Researcher: The low choriolytic enzyme of Oryzias latipes poses a mixed chemical problem: its site combines aromatic rings, charged side chains and backbone groups that need hydrogen bonds. How does an 89-residue minibinder cover the greasy parts while satisfying the polar ones?

The target is: NAMKCFGAPDSCRWPKSSNGIVKVPYVVSDNYESDEKETIRNAMKEFAEKTCIHFVPRNNERAYLSLEPRFGCKSMMGYVGDKQVVVLQRFGCIKHAVIQHELLHALGFYHEHTRSDRDQHVKINWENIIKDFTHNFDKNDTDNLGTPYDYGSIMHYGRTAFGKDRKETITPIPNPKAAIGQTERMSDIDILRVNKLYKC

The starting binder is: MTAQEMLNETIEYIKKFSKKQLLQFYKEMVIDAMNSGLESDWNALGEIYDTLKGMSEKKVQKVLVKMARDFSEEDLEVALRIARKIAAQ

Modeller: We can compare each candidate with the parent, the best design up to that point. All structures and binding effects here are computed, not measured.

Researcher: Consider binder substitutions E39→M and L52→F. Do they raise, lower or preserve binding?

Modeller: They probably lower predicted binding, so the parent stays. M39 keeps the backbone hydrogen bond to target S75 and the packing against M77 and H105, adding Y110 and H111. F52, however, loses the leucine's contact with target F91. The larger ring may fit poorly, but either substitution could be responsible.

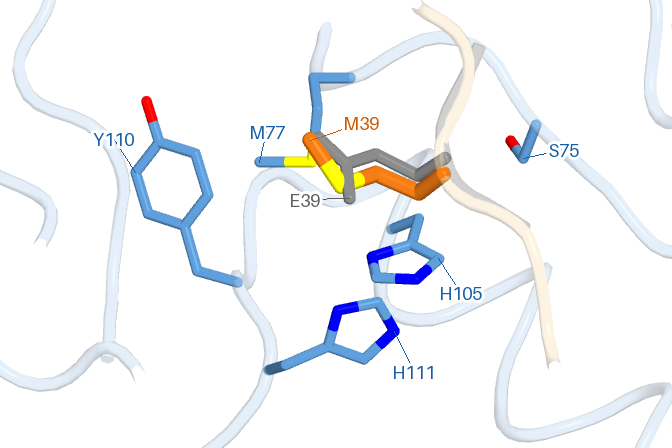
E39→M, with the old side chain gray, the new one orange, and target S75, M77, H105, Y110 and H111 blue. In every panel, a dashed line is a polar contact in that particular model; the text counts only contacts that most of the models share.

Researcher: What happens to binding with W42→L and N43→Q?

Modeller: It is predicted to stay put, and neither is kept. L42 still touches target F162 and trades A161 for F133. Q43 retains the hydrogen bond to the target backbone at G158, exchanges H156 for G181, and leaves Y157. These look like even trades.

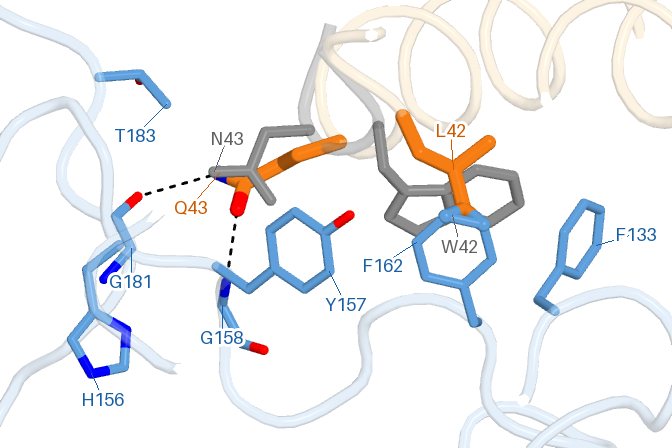
W42→L and N43→Q with target F133, H156, Y157, G158, F162 and G181.

Researcher: What are K27→L and M34→S likely to do?

Modeller: Enhance binding, by prediction, and this candidate becomes the parent. Neither residue at binder position 27 touches the target steadily. S34 stays against target F133, gives up F162 and gains a hydrogen bond from its backbone to H135. A smaller residue may let the second helix settle better, though this pair cannot assign the credit.

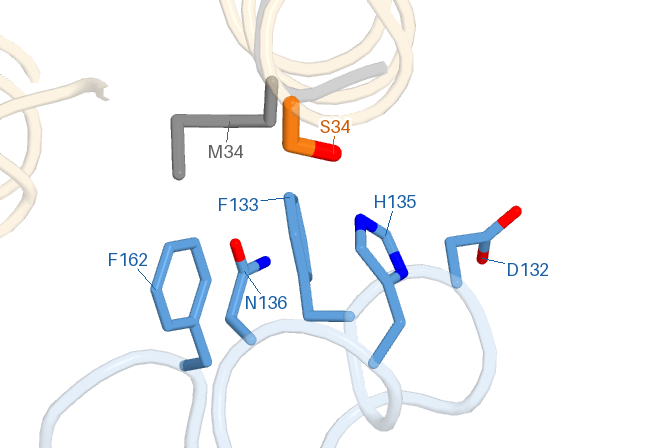
M34→S with target D132, F133, H135, N136 and F162.

Researcher: How is the thermodynamic favourability of binding affected by S40→L and D41→S?

Modeller: It is essentially unaffected in the predictions, so the parent stands. In this binder loop, L40 adds contact with target K74. S41 keeps the backbone pairing with target C73 and removes a negative charge near E102, but loses the H101 contact and a backbone hydrogen bond to E102. Gains and losses may cancel.

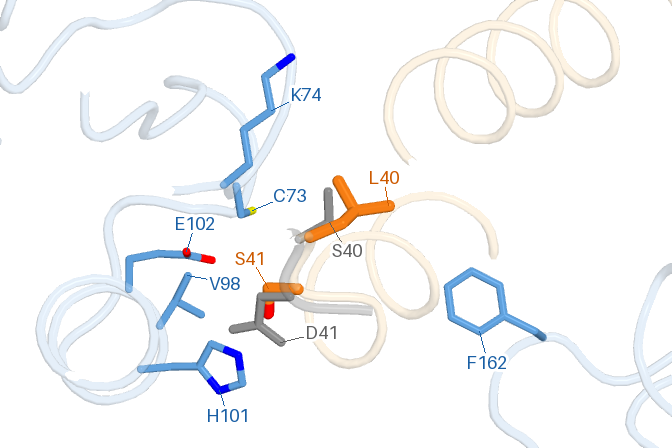
S40→L and D41→S with target C73, K74, H101 and E102.

Researcher: Consider L38→D with I48→V. Does binding rise, fall or hold?

Modeller: It is predicted to fall, and both are dropped. Binder L38 lies across target K74, S75 and M76, whereas aspartate reaches only K74. V48, in the third helix, still meets target F91 and G92. Elsewhere, binder N43 loses its hydrogen bonds to the target backbone, and binder L52 leaves target F91. Reduced hydrophobic bulk at either substituted position could be the cause.

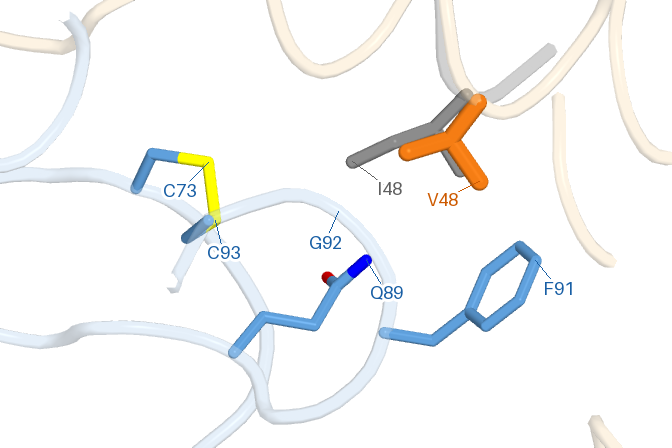
I48→V with target C73, Q89, F91, G92 and C93.

Researcher: What happens in the candidate carrying D41→N and W42→L?

Modeller: Predicted binding goes up slightly, making this the parent. N41 keeps its hold on target C73 and H101 without placing a negative charge beside E102. L42, starting the third helix, retains target Y157 and F162 and exchanges A161 for F133 and N136. Charge relief may help, but the candidate with S41 also removed that charge without a gain, and neither substitution is isolated here.

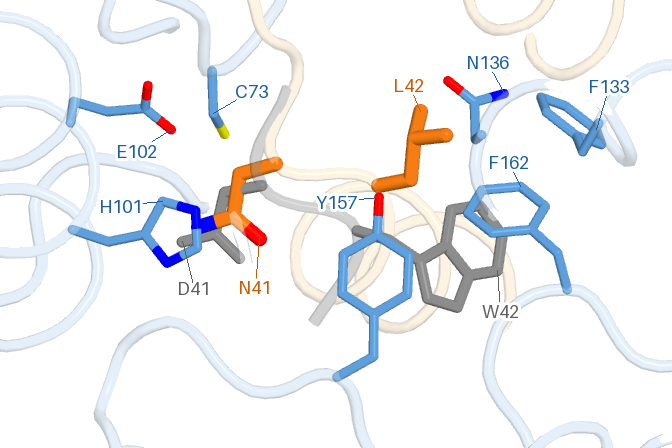
D41→N and W42→L with target C73, H101, E102, F133, N136, Y157 and F162.

Researcher: What are S36→Q and M67→N likely to do to binding?

Modeller: Little or nothing is predicted, so neither carries forward. Loop residue Q36 forms a hydrogen bond with target K74, which serine only grazed. In the fourth helix, N67 surrenders methionine's packing against target F71 and F91, and binder S34 loses its contacts with target F133 and H135. The new bond may offset those losses.

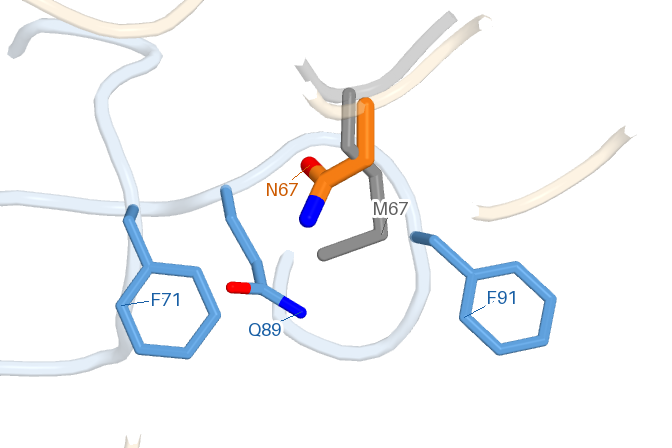
M67→N with target F71, Q89 and F91.

Researcher: How does S34→M alone affect the favourability of binding?

Modeller: Computed favourability goes down, so serine stays. Methionine regains target F162 but loses the backbone hydrogen bond to H135. Meanwhile, binder L27 and V30 come off target F133, and V30 also leaves target F162. I infer that the longer side chain hinders its neighbours' packing. This supports a role for serine in the earlier paired gain.

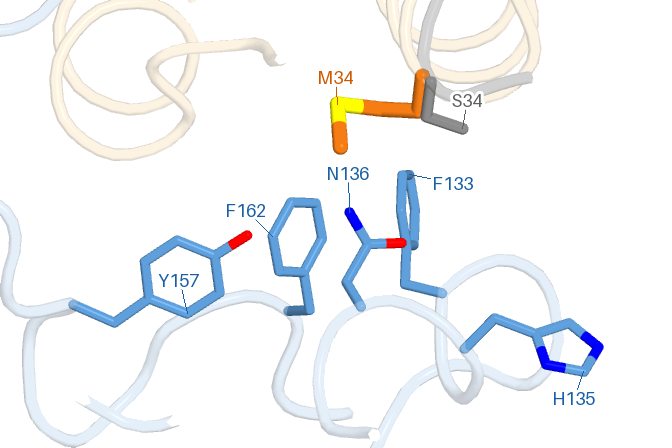
S34→M with target F133, H135, N136, Y157 and F162.

Researcher: Consider N41→I and V63→L. Do they raise, lower or preserve binding?

Modeller: They lower it in the predictions, and the parent is retained. I41 loses the backbone pairing with target C73 and the packing on H101, leaving only glancing contacts. L63, in the fourth helix, meets target F91 as valine did. That points tentatively to position 41, where a branched, nonpolar side chain may unseat the loop.

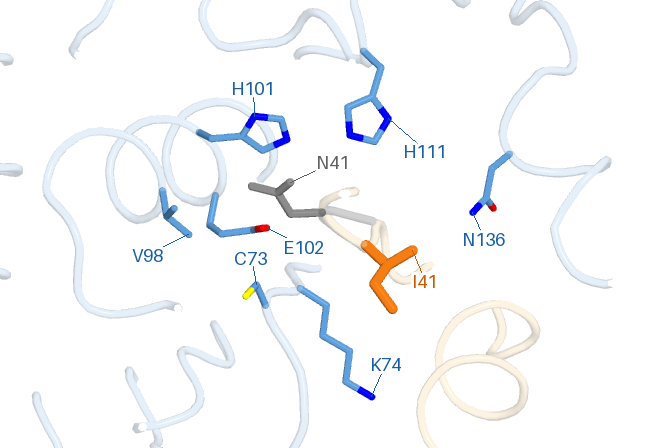
N41→I with target C73, K74, H101, E102, H111 and N136.

Researcher: What happens to binding with L42→V and S72→D?

Modeller: It is expected to stay about level, so the parent is unchanged. V42 holds target Y157 and F162 but no longer reaches F133 or N136. Binder D72, in a loop, adds a salt bridge to target R70. That may compensate, or both changes may matter little.

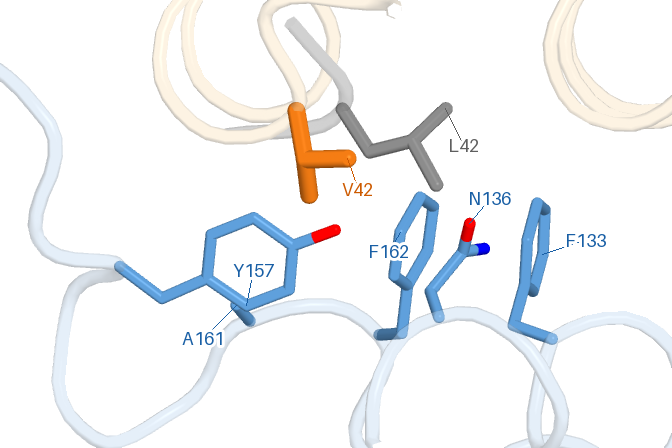
L42→V with target F133, N136, Y157, A161 and F162.

Researcher: What's S40→V likely to do?

Modeller: It is predicted to enhance binding, and it joins the parent. Serine only brushes the target, while valine rests against target K74. Nearby, binder E39 gains contact with target Y110, binder N41 hydrogen-bonds to target E102, and binder A44 meets target C73. Leucine also reached K74, without a gain when paired with D41→S, so that contact may not suffice. Valine's compact branching may additionally steady the loop.

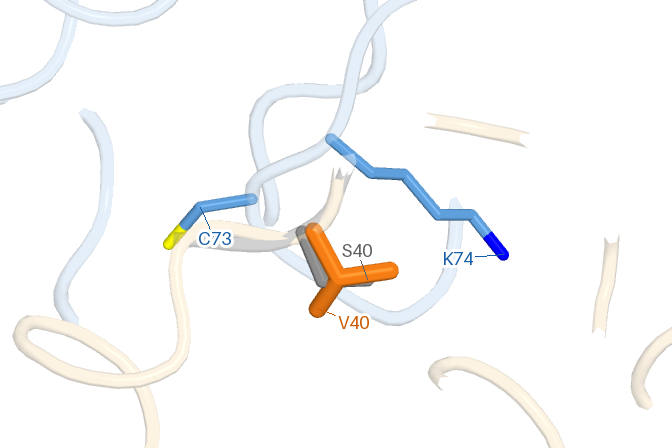
S40→V with target C73 and K74.

Researcher: How is the favourability of binding affected by D50→N?

Modeller: As modelled, it hardly moves, and aspartate remains. This third-helix position exchanges a salt bridge with target R166 for a hydrogen bond and packing against the same arginine. A neutral polar partner appears sufficient.

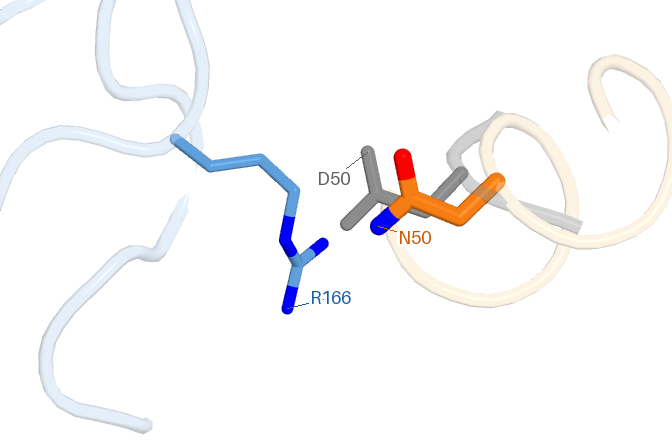
D50→N with target R166.

Researcher: Consider E39→Q with V63→L. Is binding raised, lowered or preserved?

Modeller: Preserved, the prediction says, and neither is adopted. Q39 keeps the backbone bond to target S75 and the packing against M77, H105 and Y110, so glutamate's charge seems dispensable. L63 again touches target F91. Its apparent tolerance strengthens the suspicion that N41→I caused the earlier loss.

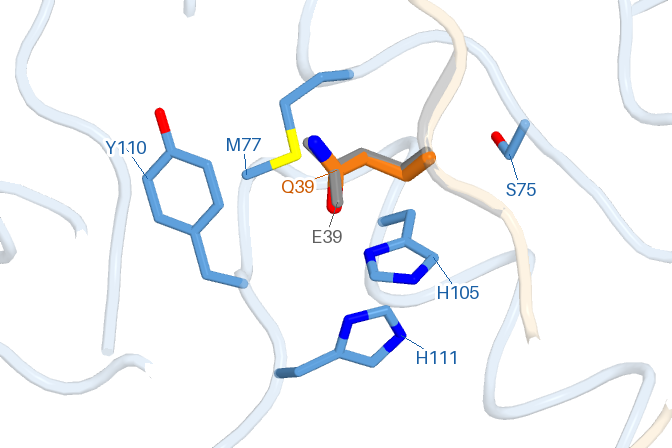
E39→Q with target S75, M77, H105, Y110 and H111.

Researcher: What happens to binding in the D75→E candidate?

Modeller: Predicted binding stays put, as does the parent. In the binder's fifth helix, glutamate keeps the packing and hydrogen bond with target F71, reaches R70 and forms a salt bridge with K74. However, binder L45 leaves target C73 and binder M67 leaves target F71, which may balance the additions.

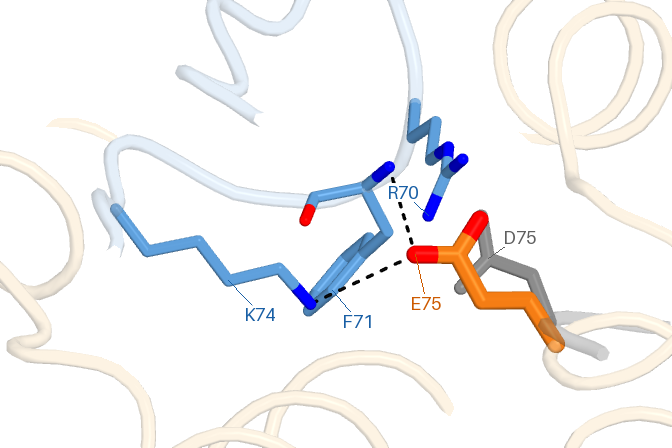
D75→E with target R70, F71 and K74.

Researcher: Which design is best overall?

Modeller: The one combining K27→L, M34→S, S40→V, D41→N and W42→L. It ranks far above the start in predicted binding, and its interface is modelled with confidence.

Its sequence is: MTAQEMLNETIEYIKKFSKKQLLQFYLEMVIDASNSGLEVNLNALGEIYDTLKGMSEKKVQKVLVKMARDFSEEDLEVALRIARKIAAQ

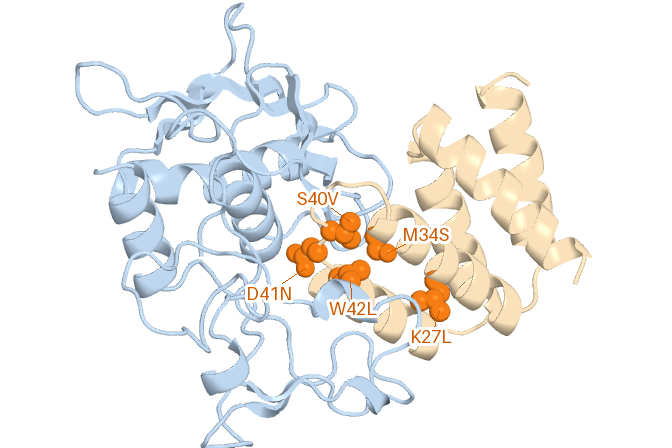
The final complex, with the target pale blue, the binder pale orange, and side chains that differ from the start as orange spheres.

Researcher: What does this target want from a binder?

Modeller: The predictions favour a loop that pairs its backbone with the target's, binder position 39 with target S75 and position 41 with target C73. The preferred loop has leucine at 38, glutamate or glutamine at 39, valine at 40, and neutral, polar asparagine at 41 beside target E102.

Around it, they favour hydrophobic cover for the target's rings. Binder Y26, M29 and V30 meet target F71; binder L27, V30, I31 and L42 cover the patch around target F133 and F162; and binder I48, L52, M55, V63 and M67 surround target F91. Binder position 34 does better with small serine than with methionine.

They argue against isoleucine at binder position 41 and, less separably, the pairs L38→D with I48→V and probably E39→M with L52→F. Candidates adding salt bridges to target R70 or K74 show no net predicted gain, so the fit of the loop and its neighbouring helices appears to matter more than extra charge pairs.